Our target is a DGC domain protein from Methanomicrobiales, and the sequence shown may be only one domain of it.

Target sequence: MPIVLITCSGLSNVGRLTEQVGRQILTRRPGRVEWVRAQAGPKAIADAVAEASCVFVLDGCKDCCGSKKADEAGVKPSIRLMATKLGIVKDSRAEVRYDEIEAIQNATDLL

The site combines strand, helix and loop. Strand residues C54, F56, I79 and L81 offer a mostly greasy surface. Beside them lie R80 and K85, both positively charged, the helix end at N106, A107 and T108, and the tail residues D109, L110 and L111. I3 and R32 sit at another edge.

The binder is a 67-residue minibinder made of helices.

Starting binder: MKEKIIKIFEKRMDPEDFEMFKNGVESMDDPWQIAAAVNMGMNTSDLDEEEREELERFLSELKRRIN

The predicted pose of the binder on its target:
């Protein structure tokens, strides 16, 4: 059964970080992970979850964009990662740094 | 093994995150899904050395079961 991975769609560095890692995970595990962006909306999330056994959320910050869209879709995540809890500083002007990508990659290594 | 894993995270996760994790892991049967959740929990929680070593042992066992 696939894992549905929901990523934040924010425009800040932490939002872009979750999408970049989500894209990398999809490349690593085609057919086993189904990636859904929060921007796709609650219907797309609900449709993806209909065929899945669990849901993982990557949120960028405490605005919790991915978690909020899951709630709108009536979906209960199994686990959530928040990038700012790993010490990553939200900054809409900053580029995503390699050490920030690596921290999220380590947390999602088995996806 | 699930019960031991859940017990370790009970005191290390925020209550809302822990309830999510507990309910999720309890419903998982696929060792890959459980391993992915444990790995994420380990990388996002401030565990002591004994807790980390015990979770690493569980993670190793789960990885052996993944197809």
């Amino acid at each position: 059964m696939p894992i549905v991975l929901i990523t934040c769609s924010g425009l800040s560095n932490v939002g872009r970080l979750t999408e970049q890692v989500g894209r990398q995970i999809l490349t690593r595990r085609p057919g086993r992970v189904e990636w859904v962006r929060a921007q796709a909306g609650p219907k797309a999330i609900a449709d993806a979850v209909a065929e899945a056994s669990c849901v993982f959320v990557l949120d960028g910050c405490k605005d919790c964009c991915g978690s909020k869209k899951a709630d709108e879709a009536g979906v209960k995540p199994s686990i959530r990662l928040m990038a700012t809890k790993l010490g990553i500083v939200k900054d809409s002007r900053a580029e995503v740094r390699y050490d920030e990508i690596e921290a999220i990659q380590n947390a999602t290594d088995l996806l | 093994m699930k019960e031991k894993i859940i017990k370790i995270f009970e005191k290390r996760m925020d209550p809302e995150d822990f309830e999510m994790f507990k309910n999720g892991v309890e419903s998982m049967d696929d060792p890959w899904q459980i391993a992915a959740a444990v790995n994420m929990g380990m990388n996002t929680s401030d565990l002591d050395e004994e807790e980390r070593e015990e979770l690493e042992r569980f993670l190793s066992e789960l990885k052996r079961r993944i197809n």

In the starting model, helix 3 does much of the work. W32, A36, N39, M40, N43 and T44 all touch the target. Helix 2 adds D17, M20 and F21, the loops add D14 and M28, and helix 4 adds L59 and K63. Every structure here is a model, and every effect on binding is a computed interface score, not a laboratory result. Each variant is built on the working design, the best one so far.

## Variant 1: G24→D + A36→N + G41→A

This variant shows a large predicted loss, so the working design stays. G24, on helix 2, sits near the target's S78. On helix 3, A36 packs against F56, L110 and L111, while G41 lies near I79. With the swaps, the model no longer places the binder with confidence, so there are no new contacts to read. A polar asparagine among greasy target residues is a plausible cost, but the three swaps are not separated.

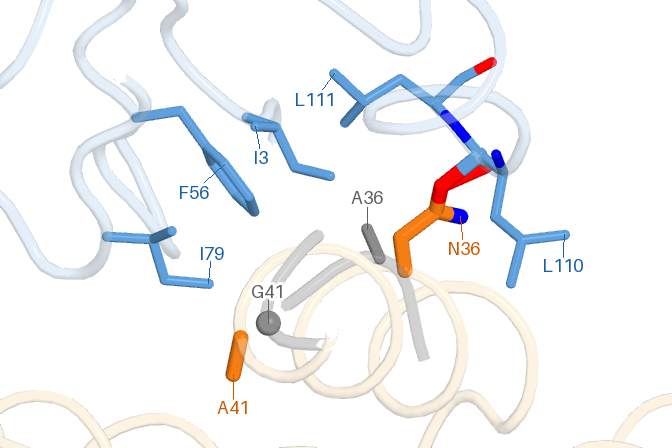
Binder swaps A36→N and G41→A near target residues I3, F56, I79, L110 and L111, with the old side chains in gray, the new ones in orange and the target in blue. These views use one predicted model apiece and draw its polar contacts as dashes; the discussion ignores those that don't recur across predictions.

## Variant 2: M28→A + A35→M + L59→M + K63→Y

Predicted binding is weaker, and the working design is unchanged. M28 sits in a loop and packs against C54. A35 on helix 3 lies near L110, and L59 and K63 on helix 4 both pack on that same leucine. The variant has no reliable placement, so the fate of these contacts is unknown. Alanine offers C54 less greasy surface than methionine does, which may contribute, though three other swaps came with it.

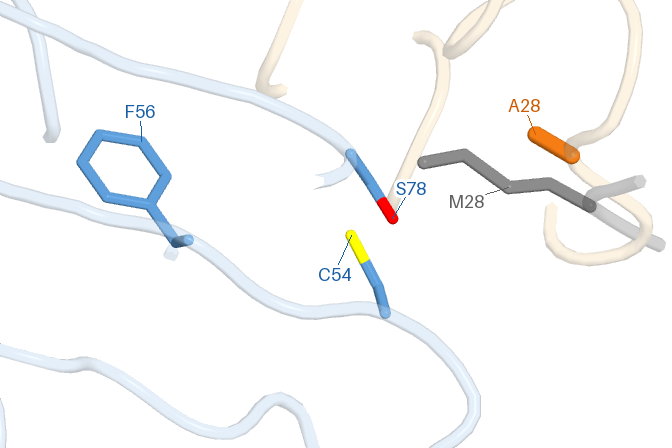
Binder swap M28→A beside target residues C54, F56 and S78.

## Variant 3: M28→Y + A35→M + N39→W

Again predicted affinity falls, and we keep the working design. The new element is N39, on helix 3. Its side chain H-bonds to the backbone of the target's N106 and A107, and it also packs on L110. Tryptophan is much larger and mostly nonpolar, so it is probably a poor stand-in for an amide here. The model gives no trustworthy interface for the variant, and the blame can't be divided among the swaps.

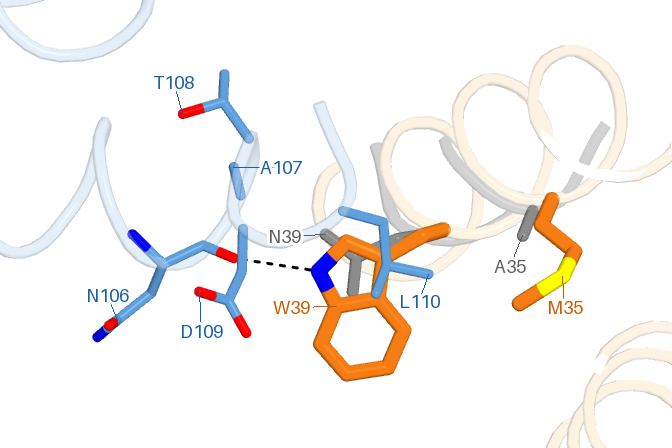
Binder swaps N39→W and A35→M near target residues N106, A107, T108, D109 and L110.

## Variant 4: M20→V + A37→M + M40→E

Here the predicted loss is large, and the variant is set aside. In the working design, M20 on helix 2 packs on P77, S78 and I79. M40, on helix 3, packs on F56, I79 and L81, with A37 close to F56 and I79. Glutamate puts a negative charge where M40 met greasy side chains, a likely penalty. Still, the three swaps arrive together, and the binder's placement is too uncertain to show what replaces the old contacts.

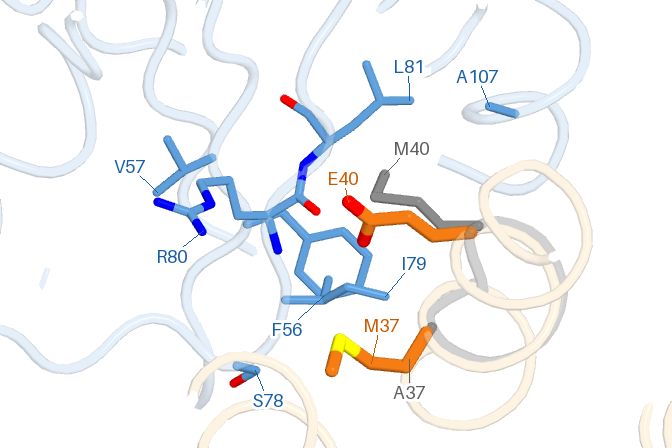
Binder swaps M40→E and A37→M, with the variant laid onto the earlier design's pose, near target residues F56, V57, S78, I79, R80, L81 and A107.

## Variant 5: M20→I + A37→S + N39→T + M40→W

Predicted affinity barely moves, so the working design carries on. This time the contacts are readable. I20 keeps the packing of M20 on P77, S78 and I79. W40 reaches further than M40 did, adding L5, T108 and L110 and an H-bond to the backbone of T108. Meanwhile T39 loses the H-bonds that N39 made to N106 and A107, though N43 now makes H-bonds to the same two backbones. Gains and losses may offset each other, since the large aromatic adds surface while the shorter threonine gives up polar contacts.

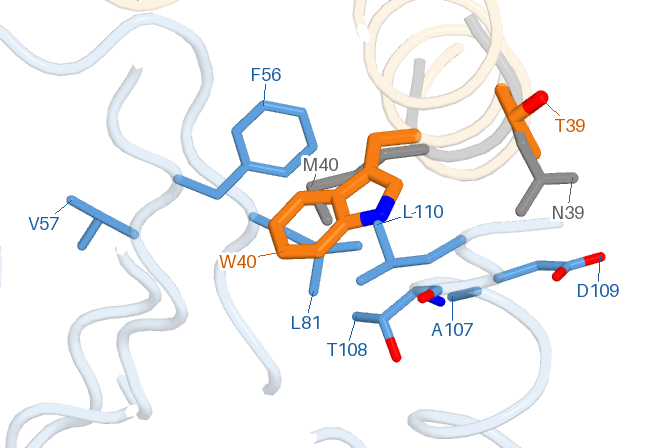
Binder swaps M40→W and N39→T near target residues F56, V57, L81, A107, T108, D109 and L110.

## Variant 6: N43→R

This single swap leaves predicted binding about level, and the working design stays. N43, on helix 3, packs on A107 of the target. R43 keeps that contact and extends to N106. The longer side chain finds more to touch, but the added packing brings no clear predicted benefit.

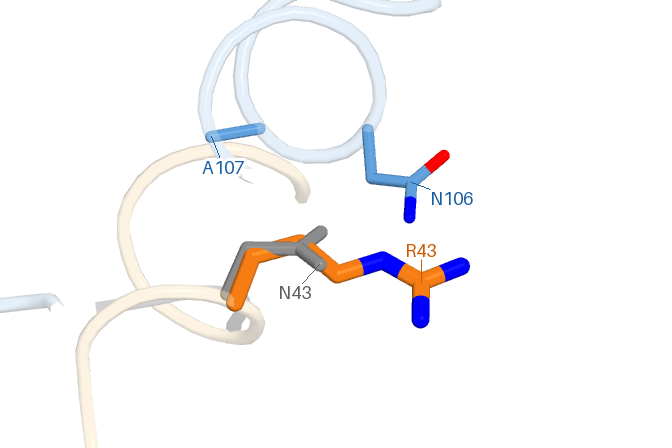
Binder swap N43→R beside target residues N106 and A107.

## Variant 7: T44→Q

A predicted gain, and this variant becomes the working design. T44 sits on helix 3 and packs on L81. Q44 keeps that packing, and its side chain also H-bonds to the backbone of R80 and M82 on the target's strand. Glutamine is longer than threonine and carries an amide, which probably explains the new reach. N39 loses its packing on L110, but as the only swap, T44→Q earns the credit for the net result.

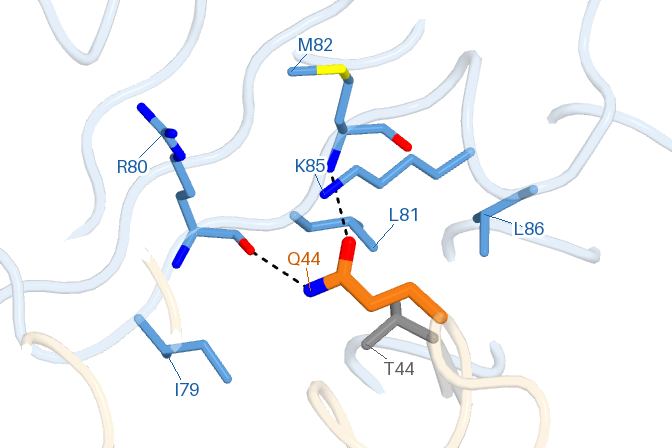
Binder swap T44→Q beside target residues I79, R80, L81, M82, K85 and L86.

## Variant 8: E16→R + M28→S + Q33→H + A36→G

This variant is predicted to bind more weakly, so Q44 stays in a working design that is otherwise untouched. R16, on helix 2, brings a positive charge close to the target's R80, and like charges repel. S28 has no steady contact, where M28 packed on C54. Q33, on helix 3, gives up its contacts with M1, I3 and S53, while H33 turns to F56 and S78. G36 is left with only slight contact to F56, L110 and L111. Several of these changes could cost binding, and the variant doesn't rank them.

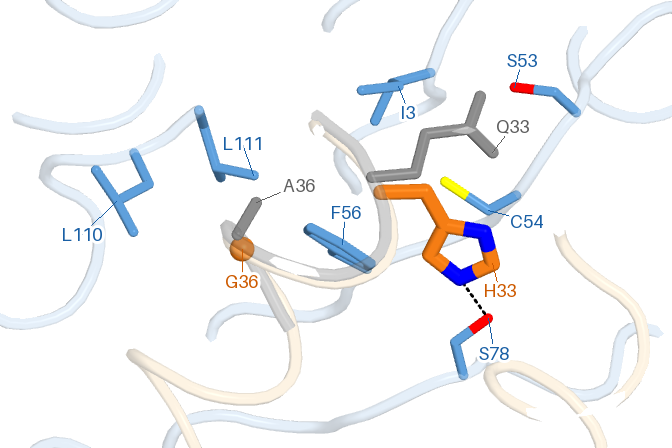
Binder swaps Q33→H and A36→G near target residues I3, S53, C54, F56, S78, L110 and L111.

## Variant 9: A37→R

One swap, and a large predicted loss, so the working design holds. A37 is a small residue on helix 3 that packs on F56. Arginine is long and positively charged, a likely mismatch for a tight, greasy spot with R80 nearby. The model can't settle on an interface for the variant, so that remains an inference, but the loss does belong to this swap.

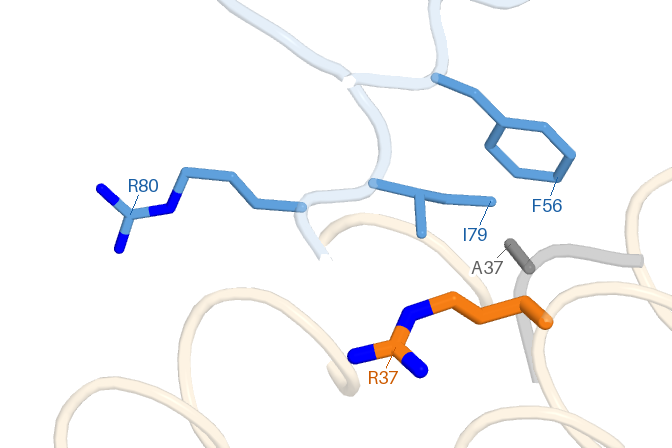
Binder swap A37→R near target residues F56, I79 and R80.

## Variant 10: W32→L + N43→H + S45→T

Predicted affinity increases, and all three swaps enter the working design. W32, on helix 3, packs on I3, R32, V33 and L111 and H-bonds to the backbone of L110. L32 keeps only the packing on R32 and gains packing on L110. H43 touches N106 as well as A107, while position 45, in a loop, has no steady target contact before or after. The contact list alone doesn't explain the gain, as the leucine gives up more than it adds. No single swap can claim the credit.

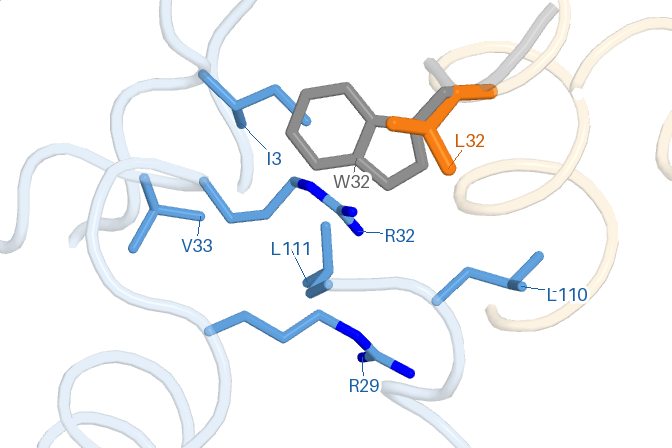
Binder swap W32→L near target residues I3, R29, R32, V33, L110 and L111.

## Variant 11: H43→F + Q44→G + E53→K

Predicted binding is weaker, and the working design stands. F43 packs on N106 and A107 just as H43 does. G44 is different: without a side chain it can't make Q44's H-bonds to the backbone of R80 and M82, and it only grazes L81 and K85. That is the likeliest source of the loss, though not an isolated one. E53, on helix 4, has no steady target contact, and neither does K53.

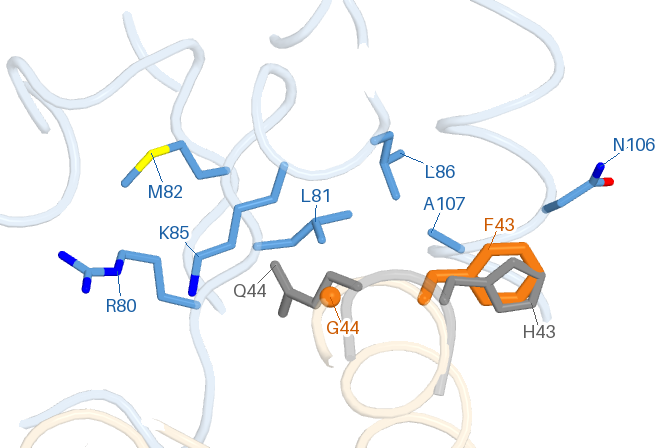
Binder swaps Q44→G and H43→F near target residues R80, L81, M82, K85, L86, N106 and A107.

## Variant 12: L32→Q + A37→M + H43→Q

Another predicted loss, and nothing is carried forward. Q32 trades L32's packing on R32 and L110 for an H-bond to the backbone of L110. M37 packs on F56, S78 and I79, where A37 touches I79 alone. Q43 keeps A107 but drops N106. Since M37 gains contacts, the count of neighbors doesn't explain the result. A polar side chain replacing a greasy one at 32 may matter, but the swaps are tested together.

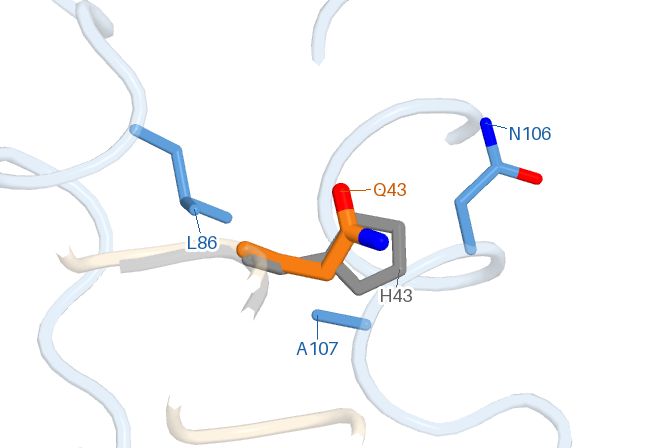
Binder swap H43→Q near target residues L86, N106 and A107.

## Variant 13: D14→E

The prediction is essentially flat, and the working design keeps D14. This loop residue makes a salt bridge with the target's K85. E14 carries the same charge on a longer side chain, yet the model shows no steady contact for it. Losing the bridge without a clear penalty suggests that it contributes little here.

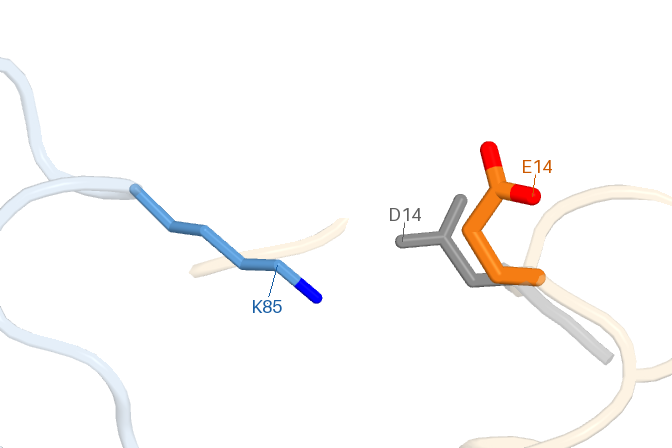
Binder swap D14→E beside target residue K85.

## Variant 14: D17→Q + G24→Y + Q33→T

Predicted affinity drops sharply, and the working design remains. D17, on helix 2, forms salt bridges with R80 and K85. Q17 is uncharged, so it can't, and it only brushes S78, I79 and R80. Y24 gains packing on C54 and S78, and T33 keeps I3 and C54 while exchanging an H-bond to S53 for one to R32. Elsewhere M20 loses S78 and I79. The missing charge at 17 may contribute, but Y24 could equally be disturbing helix 2.

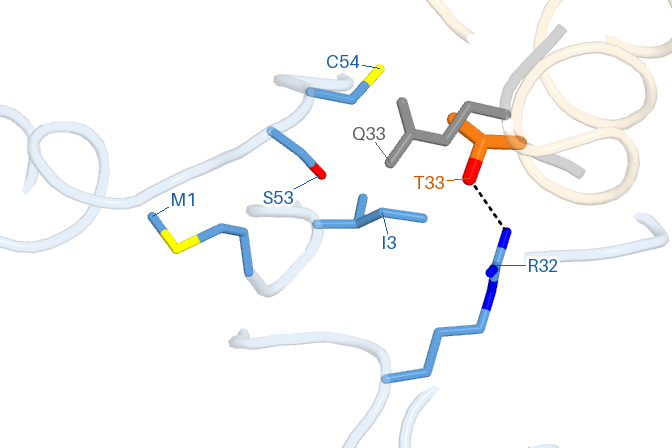
Binder swap Q33→T near target residues M1, I3, R32, S53 and C54.

## Variant 15: E61→A

Predicted binding hardly changes, and E61 stays. It sits on helix 4 without a steady target contact, and A61 has none either. A neutral result is what we'd expect from a side chain this far from the target.

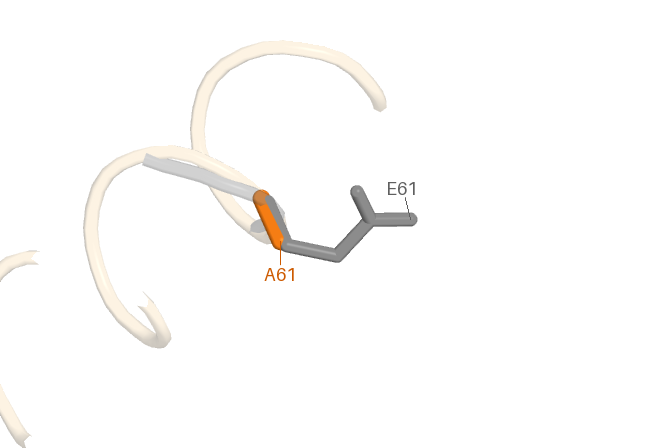
Binder swap E61→A, with no target residue close enough to be drawn.

## Variant 16: H43→Q

No real shift in predicted affinity, so H43 remains in the working design. Q43 still packs on A107 but loses N106. This is the position 43 swap from variant 12, now alone. It suggests that the earlier loss came from L32→Q, A37→M or the combination, not from Q43 by itself.

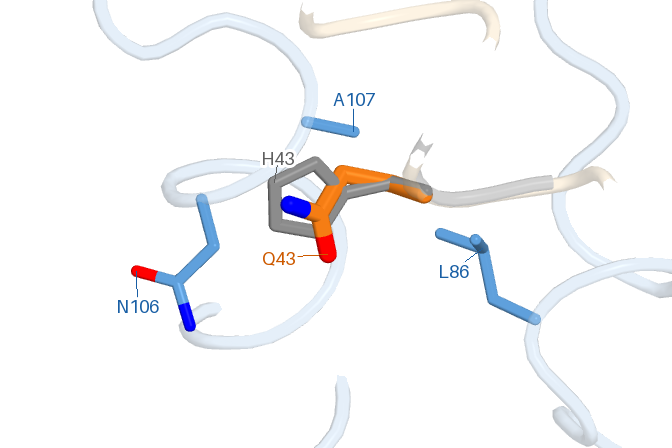
Binder swap H43→Q alone, beside target residues L86, N106 and A107.

## Variant 17: K4→E + D17→Y + Q33→P + G41→A

This one is predicted to bind more tightly, and all four swaps join the working design. Y17 gives up the salt bridges with R80 and K85, but packs on R80 and H-bonds to its backbone. P33 keeps C54 and loses I3 and S53. A41 stays close to I79, as G41 was, and position 4, on helix 1, has no steady target contact. Elsewhere the D14 salt bridge disappears, while K63 gains one with D109. Tyrosine's aromatic ring and hydroxyl may suit R80, but the credit is shared.

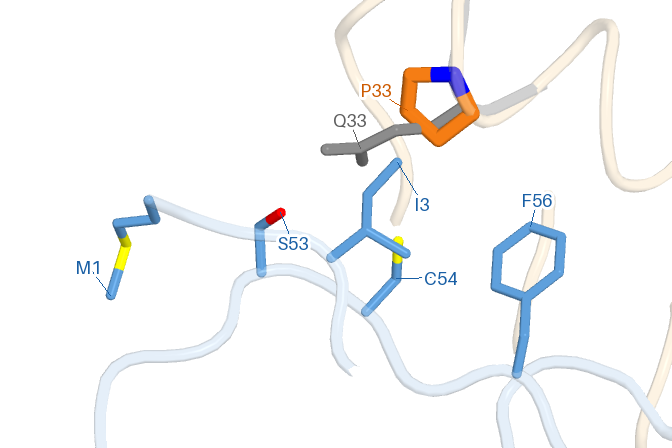
Binder swap Q33→P near target residues M1, I3, S53, C54 and F56.

## Variant 18: L32→W + H43→W + Q44→V

The predicted loss is large, and the working design is kept. W32 recovers broad packing on I3, R29, R32, V33 and L111, plus the H-bond to the backbone of L110. W43 still packs on N106 and A107. V44 packs on K85 and L86, but its nonpolar side chain can't make Q44's H-bonds to R80 and M82. That is a plausible cost, though the swaps are not separated, and broader contact at 32 clearly doesn't rescue the variant.

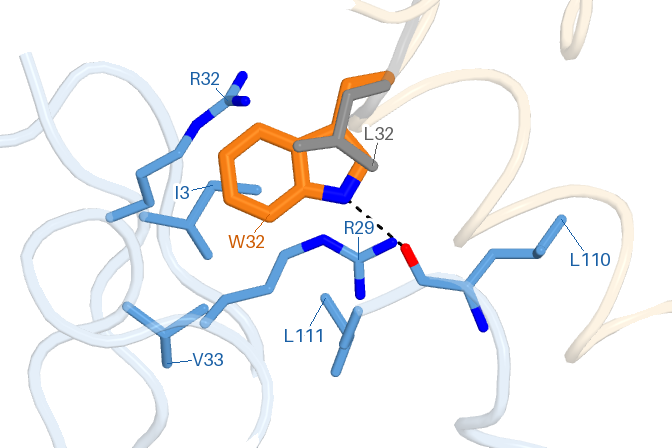
Binder swap L32→W near target residues I3, R29, R32, V33, L110 and L111.

## What this target wants

The best design overall is the one set by variant 17, with a large predicted gain over the starting binder.

Final binder: MKEEIIKIFEKRMDPEYFEMFKNGVESMDDPLPIAAAVNMAMHQTDLDEEEREELERFLSELKRRIN

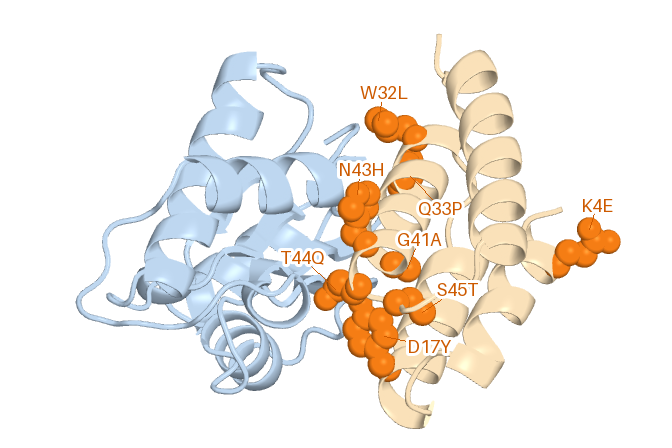
The whole final complex, with the target in pale blue, the binder in pale orange and the side chains that differ from the start as orange spheres.

The predictions favor a helix 3 that is greasy and compact in the middle and polar where it meets exposed backbone. Position 44 is the clearest lesson: glutamine beats threonine on its own, and the variants that replace it with glycine or valine both lose. Position 37 should stay small, since arginine alone is very costly and methionine appears only in losing combinations. Alanine at 36 and methionine at 40 suit the greasy patch around F56. Asparagine or glycine at 36, and glutamate at 40, occur only in losing variants, while tryptophan at 40 comes out level in company.

Position 39 favors asparagine for its H-bonds to N106 and A107, though threonine is tolerated in one combination. Position 43 is forgiving: arginine and glutamine, each tested alone, change little. At 32, leucine sits in the best design, but its own effect is never isolated.

On helix 2, tyrosine at 17 accompanies a gain, and a greasy residue at 20 keeps contact with P77 and I79. In the loop, methionine at 28 is the safe choice beside C54, as its replacements appear only in losing variants. The salt bridge from D14 to K85 looks dispensable.

What to avoid, then, is charge or bulk against F56 and I79, extra positive charge near R80, and the loss of the side chain that H-bonds to the strand at R80 and M82. More contact is not automatically better. Where swaps came together, these remain leads to test one at a time.